# An antibody Fv against a bacterial thioredoxin-dependent peroxiredoxin

A proline in one of the target's helices sits at the centre of this site, with heavy-chain side chains gathered around it. The target is a bacterial thioredoxin-dependent peroxiredoxin, an enzyme that reduces peroxides. Every structure and outcome here comes from structure prediction, and no binding has been measured.

Target sequence: MTLTLHDGKEVKLSSLQGKQVLVYFYPKDDTPGCTVQAKGLRDGWADLHGAGLEVYGVSTQDAQSHQAFIQKYELPFPLVVDADGAVARAFHVPLRNDVATRQSFLIGKDGKIKQVWLEVDPKEHAAAILAAAKS

Starting Fv: VH: EVQLVESGGGLVQPGGSLRLSCAASGFTFSDYDMSWVRQAPGKGLEWVSVIDTEGFRIYADSVKGRFTISRHNSKNTLYLQMNSLRAEDTAVYYCARDDKGFDVWGQGTTVTVSS VL: DIVMTQSPSFLSASVGDRVTITCRASQGIGRSLAWYQQKPGKAPKLLIYAADKLESGVPSRFSGSGSGTEFTLTISSLQPEDFATYYCQQESVPDGYTFGQGTKLEIK

A model of the two together, with the target as the first chain:
């Protein structure tokens, strides 16, 4: 599976084996819940990145929207452009009104899903991810 | 065409409660974040609370723990439950649609908290 | 919370004047700033969003500029209907949508 990032760079998910990877889906750039979630990951970045975690945020907005969101909140991780919903479909994440539901997937170093959050609390998510990454 | 209409304001004693409603029409209510903004007599605008399209809520510190924002998407209605009211809560309360800014406002409803 | 400080608090000007109102944020907000006009007894009206984008139906004599912590609203040639109070507002969450204290623009 290939992820197209906010800056046009492409990353194969298989190339991230050997690292823990968070793939988190969110409805829309720059909304209250999505912003709290992203800022939580940013504010906890030293611990998350220090634990060897790579983070990819996924939504259906375009590269310009993602770039603006990253710049506005100084997000230290990339955002994936999933305009056609292919990434969401591959993870079985529902699309509602062409936006992703808030779900997260922690992929272990072996490339296998380690933990799934089908419902995400934006305020607590960074702490939950760190705990799962260390377990 | 696009319209927001607040109701439910009135006179209440300190420590009392009121519930404000905001009826929306002319747009797809469920697609927009919604806010309450208030203005005390002779004062500036103060943002009170927002609820996003997925029900995530944020409150200004001055109302946190006392006010609850909610929405009923099938009724096109935004609500503000105000408990433990104080004299400083006296204001005109506006509901506002958030798109690229607060682009649609209601006419406001007046809340007076007085002994 | 992000504090928004407008200057001046009061401005007296004549029809035809060029008017500038400034807004300073206590921390960086990128371009997440809106400007509103409010006349007595009326709800506010959105003028500018995203620091420099003109809302539909707003006259082109209004313009916005700035990024980061410093922002400006300019009225290029003041009209009689422009005498009002003007508010800036930051749109960063989760810090809320805080407003500046307002600038009252009066006829000279």
């Amino acid at each position: 599976m290939t992820l197209t990032l906010h800056d046009g760079k492409e990353v194969k998910l298989s190339s991230l084996q050997g690292k823990q990877v968070l793939v988190y889906f969110y409805p829309k750039d720059d909304t209250p819940g999505c912003t709290v979630q992203a800022k939580g990951l940013r504010d906890g970045w030293a611990d998350l990145h220090g634990a060897g975690l790579e983070v990819y945020g996924v939504s259906t907005q375009d590269a310009q929207s993602h770039q603006a969101f990253i710049q506005k909140y100084e997000l230290p991780f990339p955002l994936v452009v999933d305009a056609d919903g292919a990434v969401a479909r591959a993870f079985h994440v529902p699309l509602r009104n062409d936006v992703a539901t808030r779900q997260s997937f922690l992929i272990g170093k072996d490339g296998k899903i380690k933990q799934v959050w089908l419902e995400v609390d934006p305020k607590e998510h960074a702490a939950a991810i760190l705990a799962a990454a260390k377990s | 065409e696009v319209q927001l209409v607040e109701s439910g304001g009135g006179l209440v004693q300190p420590g009392g409660s009121l519930r404000l409603s905001c009826a929306a029409s002319g747009f797809t209510f469920s697609d927009y974040d919604m806010s309450w903004v208030r203005q005390a007599p002779g004062k500036g605008l103060e943002w009170v609370s927002v609820i996003d399209t997925e029900g995530f809520r944020i409150y200004a510190d001055s109302v946190k723990g006392r006010f609850t924002i909610s929405r009923h998407n099938s009724k096109n209605t935004l609500y503000l439950q105000m408990n433990s009211l104080r004299a400083e809560d006296t204001a005109v309360y506006y509901c506002a649609r958030d798109d690229k800014g607060f682009d649609v406002w209601g006419q406001g409803t007046t809340v007076t908290v007085s002994s | 919370d992000i504090v928004m400080t407008q200057s001046p608090s009061f401005l007296s000007a004549s029809v035809g004047d060029r008017v500038t109102i400034t807004c300073r944020a206590s921390q960086g907000i990128g371009r997440s700033l809106a400007w509103y006009q409010q006349k007595p007894g009326k709800a506010p009206k959105l003028l500018i969003y995203a620091a420099d984008k003109l809302e539909s139906g707003v006259p082109s004599r209004f313009s916005g500029s700035g990024s980061g912590t410093e922002f400006t609203l300019t009225i290029s040639s003041l009209q009689p209907e422009d005498f009002a109070t003007y508010y800036c507002q930051q749109e960063s969450v989760p810090d809320g949508y805080t407003f500046g204290q307002g600038t009252k623009l009066e006829i000279k």

Numbering is sequential along each chain rather than by an antibody scheme. Binder residues are marked VH or VL, and unmarked residues belong to the target.

The proline is P32. At the start, VH V50, D52, F56 and I58 all lie against it, while VH E54 meets P27. The light chain reaches T35, V36, K39 and K72. Each step is compared with the working design, the best found up to that point.

## The CDR-H1, CDR-H2 and CDR-L3 loops

Computationally, the binder carrying VL P94A binds more favorably than the starting Fv. The proline in CDR-L3 rests on V36, whereas the alanine settles against T35 and Y73. Removing the ring frees the backbone and reduces bulk, which may let the loop fit the helical surface more closely. This mutation enters the working design.

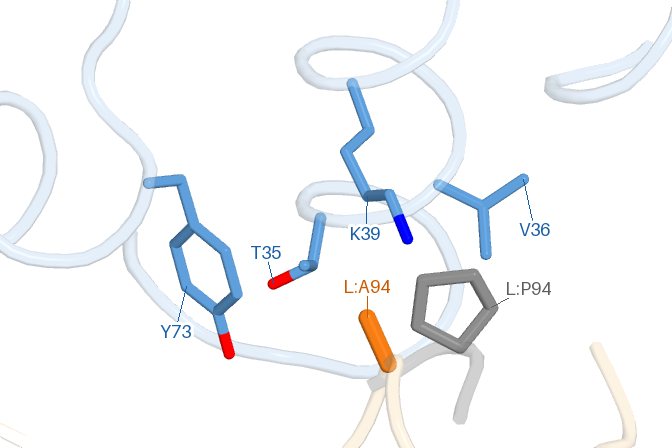
VL P94A with target T35, V36, K39 and Y73, showing the old side chain in gray, the new one in orange and target residues in blue. These views use one predicted model apiece and draw its polar contacts as dashes; the discussion ignores those that don't recur across predictions.

Following VH D31N + VH F56Q, the complex shows severely impaired predicted binding. VH D31 has been hydrogen bonding to N97, and the VH F56 ring spanning P32, G33, V36, P122 and K123. The variant cannot be placed reliably on the target. A polar amide seems a poor substitute on that largely nonpolar patch, but this step cannot separate the two mutations. Both are dropped.

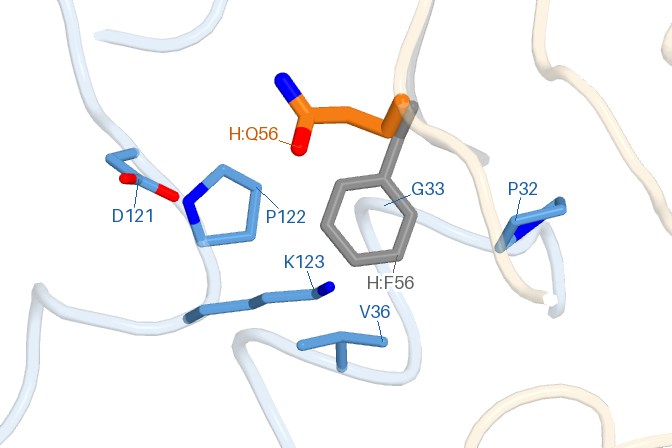
VH F56Q with target P32, G33, V36, D121, P122 and K123.

At first look, VL E91T seems to hurt predicted binding. The glutamate hydrogen bonds to K72 through its backbone, while the threonine only grazes that lysine. Contacts shift elsewhere too: VH D33 gains P32, VL V93 gains T35, VL A94 trades T35 for K39, and VH D31 loses its bond to N97. Threonine has the same backbone atoms, so the glutamate side chain presumably helps by positioning the loop or offering negative charge near K72. VL E91 stays.

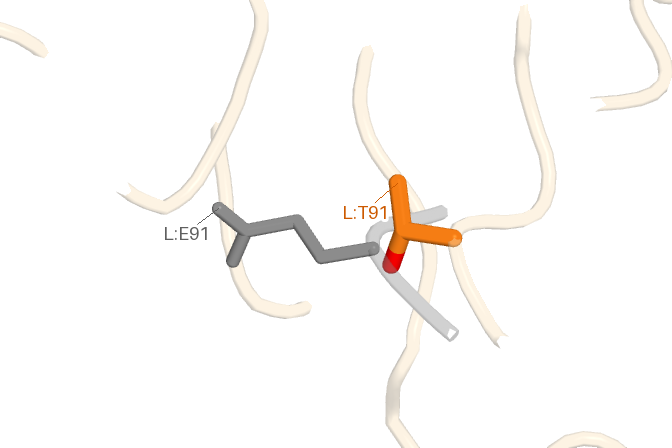
VL E91T, with no target residue close enough to be drawn.

Introduced together, VH D52Y + VL S92D give a predicted affinity that is badly compromised. VH D52 normally lies against P32 and hydrogen bonds to the G33 backbone, while VL S92 only skims K72 and Y73. No dependable binding mode emerges for the pair. Tyrosine could crowd out the backbone bond, and aspartate could be awkward beside the Y73 ring, but neither is tested alone. The working design is unchanged.

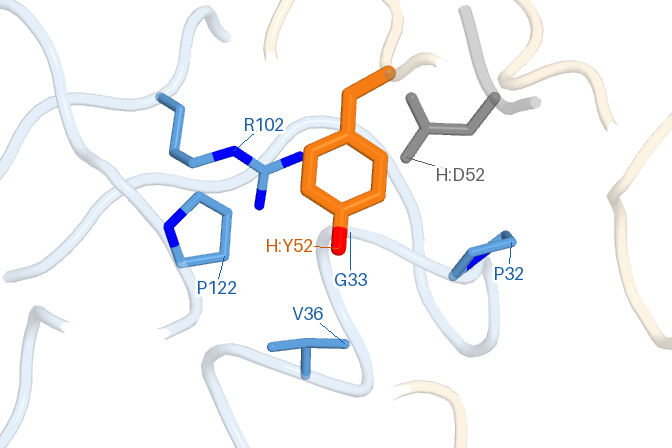
VH D52Y with target P32, G33, V36, R102 and P122.

## The surface around P32

With VH F56K in place, predicted binding falls sharply. The phenylalanine bridges the stretch from P32 to V36 and the P122–K123 pair, and with lysine the model no longer settles on a complex. A flexible chain probably cannot replace the ring's broad face, and its positive charge would lie near K123. The mutation is discarded.

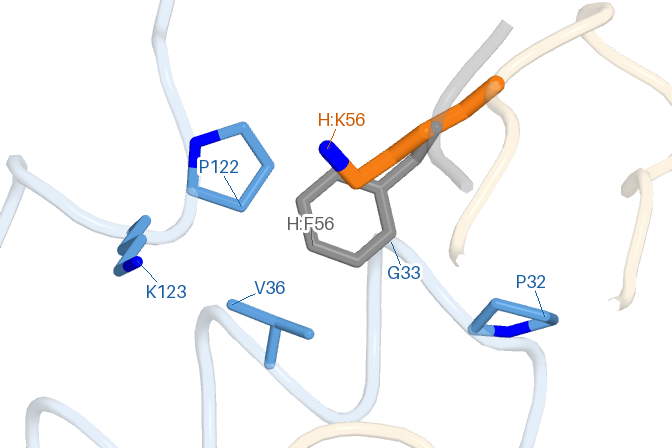
VH F56K with target P32, G33, V36, P122 and K123.

In the calculation, the binder carrying VL V93W compares very unfavorably with the working design. The valine at this stage touches P32 from the light-chain side, and the tryptophan variant has no trustworthy placement. Both residues are hydrophobic, so the likely problem is an indole too large for the space. VL V93 is retained.

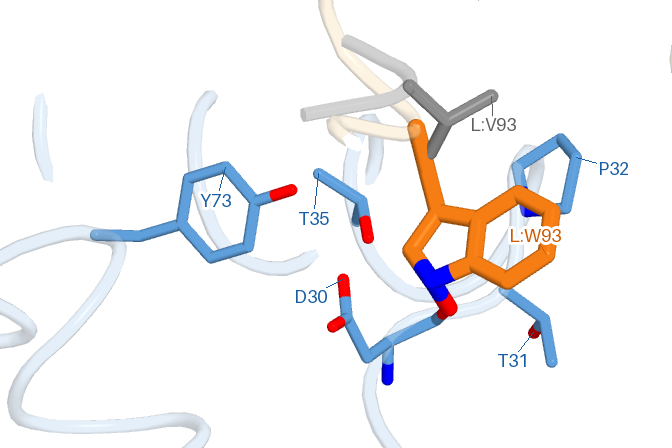
VL V93W with target D30, T31, P32, T35 and Y73.

Following VH I58R, the modelled complex shows greatly impaired binding. The isoleucine supplies a nonpolar contact with P32, and with arginine the Fv's position becomes uncertain. A long, charged side chain is plausibly hard to accommodate against a proline ring that offers it no polar partner. Arginine is not carried forward.

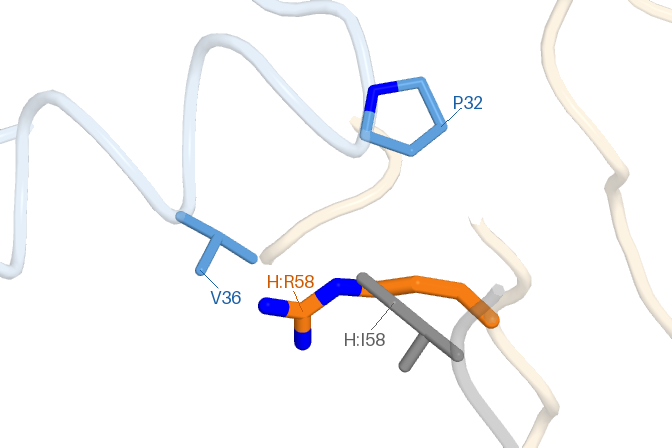
VH I58R with target P32 and V36.

A quick assessment of VH F56V suggests that it does heavy damage to predicted binding. The ring's reach from P32 across to P122 and K123 gives way to a complex too uncertain to interpret. Valine is nonpolar and uncharged, so hydrophobicity alone appears insufficient here, and the side chain probably needs area as well. The phenylalanine stays.

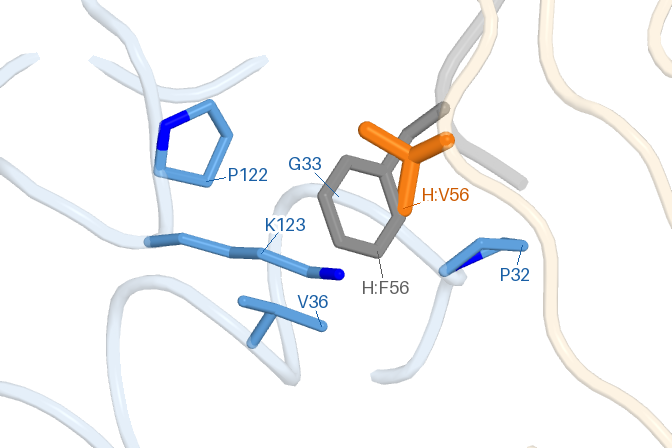
VH F56V with target P32, G33, V36, P122 and K123.

Introduced into the binder, VH V50W gives a computed affinity that is severely compromised. The valine sits directly against P32, and the tryptophan variant yields no credible docking arrangement. As at VL 93, a large ring probably takes up room that the target's proline needs. The working design keeps the valine.

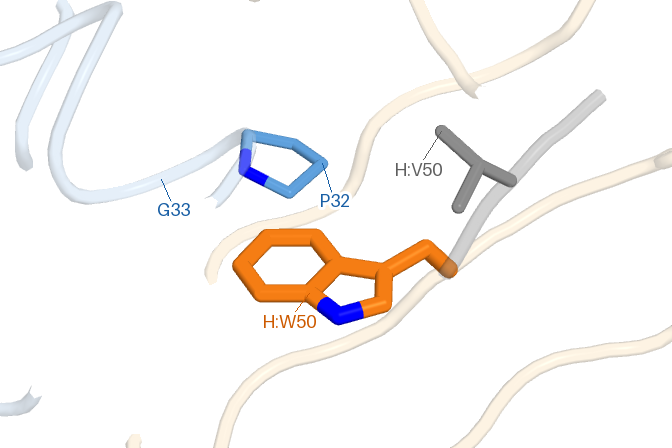
VH V50W with target P32 and G33.

With VH D33Y + VH E54I in place, predicted binding drops steeply. VH D33 has only glancing contact with T31 and P32, and VH E54 rests on P27. The model cannot place the double mutant with any assurance. Tyrosine may crowd P32, or isoleucine may suit a position that held a charge poorly, but the cause is unresolved. Neither mutation is kept.

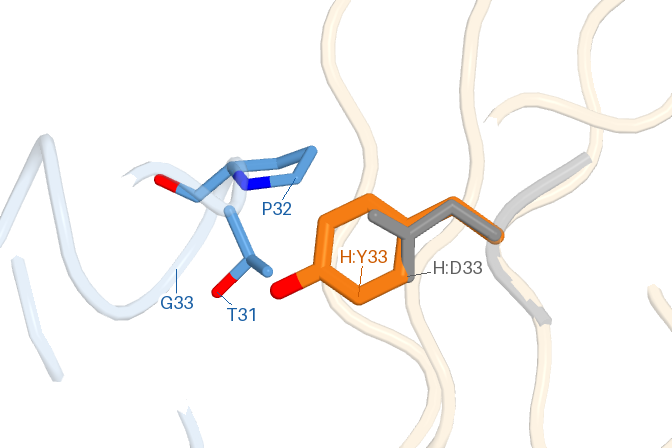
VH D33Y, with the variant laid onto the earlier design's pose, beside target T31, P32 and G33.

## The K72–Y73 and P122–K123 flanks and their neighbors

Computationally, the binder carrying VL S92L compares favorably with the working design. Where serine only brushes K72 and Y73, leucine makes full contact with both, probably using the lysine's hydrocarbon stem and the tyrosine ring as one nonpolar surface. VH D33 also closes on P32, VH I58 on V36 and VL V93 on T35. The bond from VH D31 to N97 disappears, which suggests it is dispensable. VL S92L joins VL P94A in the working design.

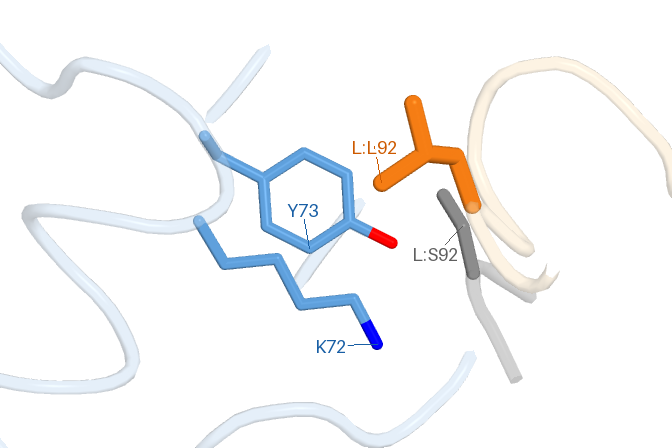
VL S92L with target K72 and Y73.

Following VH D33S + VH I58L, the complex shows improved predicted binding. The serine keeps the aspartate's contact with P32, and the leucine keeps the isoleucine's contact with V36 while giving up P32. No contact is added, so the contacts do not explain the gain. Removing a charge beside the proline may help, as may the differently branched aliphatic side chain, but neither can be credited alone. Both mutations are carried forward.

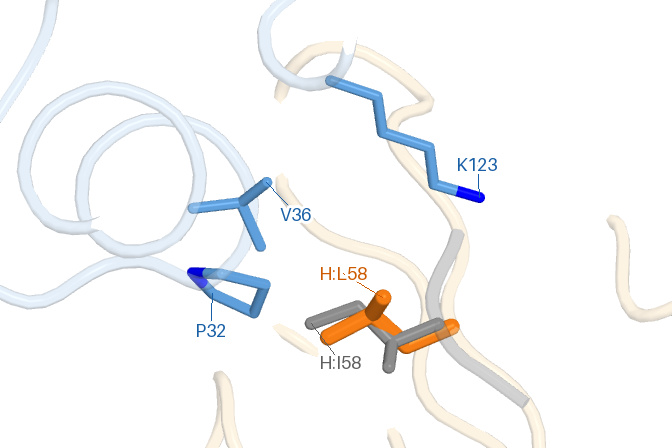
VH I58L with target P32, V36 and K123.

On a first pass, VH R57A seems neutral for predicted binding. The arginine is only at the fringe of K123, and the alanine has no consistent contact with the target. VL A94 also loses touch with K39, at no evident cost. VH 57 appears to contribute little despite lying between two interface residues, and the working design keeps its arginine.

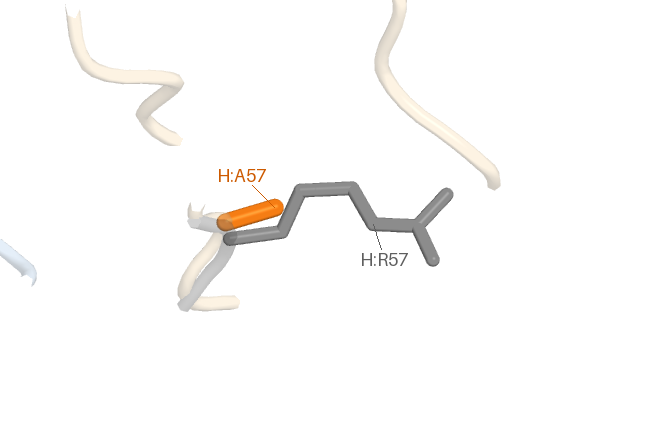
VH R57A, with no target residue close enough to be drawn.

Introduced into the binder, VL S32E gives an expected affinity that is compromised. This CDR-L1 serine, hydrogen bonded to K72 at the start, now has only marginal contact with it. The glutamate lies against K72 and forms a salt bridge, so the contacts alone would suggest a gain. The cost of stripping water from the charges, or repulsion from VL E91 by the same lysine, could outweigh the new pairing. The serine stays.

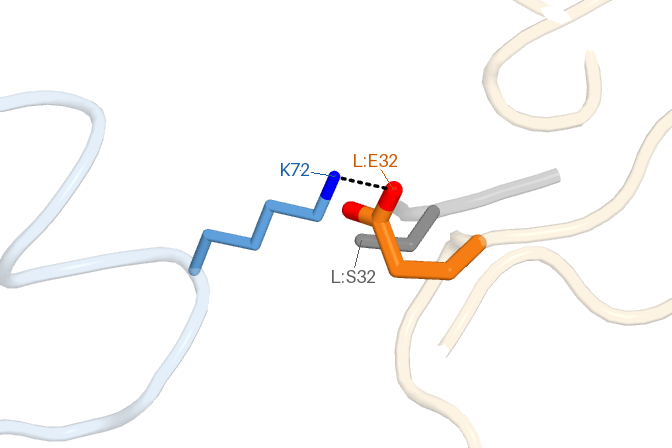
VL S32E with target K72.

With VH F56I in place, modelled binding falls a long way. Isoleucine still touches G33 and P122 but loses P32, V36 and K123, and a new salt bridge from VH E54 to R102 does not make up the difference. Together with the lysine and valine results, this suggests that the broad, flat ring is what covers the patch. The mutation is not adopted.

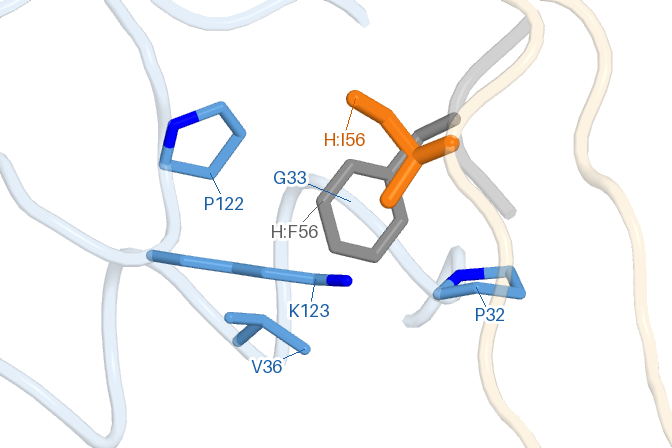
VH F56I with target P32, G33, V36, P122 and K123.

## The assembled interface

The best design carries VH D33S + VH I58L + VL S92L + VL P94A. It is predicted to bind far better than the starting Fv, although confidence in its modelled interface is only moderate.

Final Fv: VH: EVQLVESGGGLVQPGGSLRLSCAASGFTFSDYSMSWVRQAPGKGLEWVSVIDTEGFRLYADSVKGRFTISRHNSKNTLYLQMNSLRAEDTAVYYCARDDKGFDVWGQGTTVTVSS VL: DIVMTQSPSFLSASVGDRVTITCRASQGIGRSLAWYQQKPGKAPKLLIYAADKLESGVPSRFSGSGSGTEFTLTISSLQPEDFATYYCQQELVADGYTFGQGTKLEIK

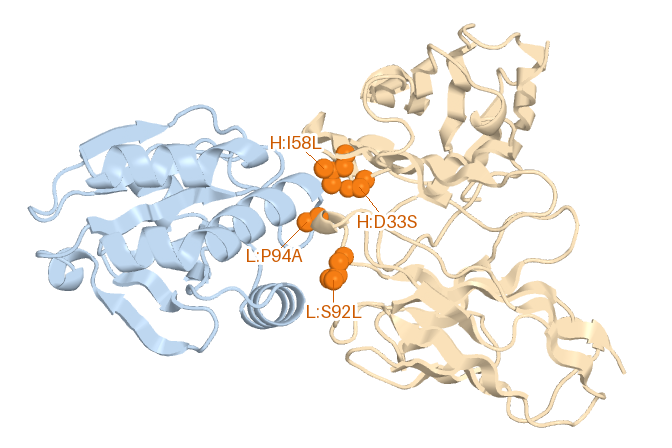
The whole final complex, with the target in pale blue, the binder in pale orange and side chains that differ from the start as orange spheres.

## What the target asks of a binder

The predictions favor a close, mostly nonpolar enclosure of P32 and V36. Keep phenylalanine at VH 56, where it reaches across to P122 and K123 and no tested replacement comes close. Compact valines suit VH 50 and VL 93, and serine at VH 33 with leucine at VH 58 is favored as a pair. VH D52 retains its hydrogen bond to the G33 backbone and VH E54 its contact with P27, though neither is varied alone.

On the light-chain side, the models favor leucine at VL 92 against K72 and Y73, and alanine at VL 94 against T35, V36 and K39. VL E91 is worth keeping for its backbone bond to K72. In the final model, the VL V93 backbone also bonds to Y73 and VL D95 forms a salt bridge with K39.

The predictions argue against tryptophan at VH 50 or VL 93, positive charge at VH 56 or VH 58, and smaller aliphatic residues at VH 56. They also disfavor glutamate at VL 32, even though it pairs with K72. On this surface, a well-fitted side chain appears to be worth more than an extra salt bridge.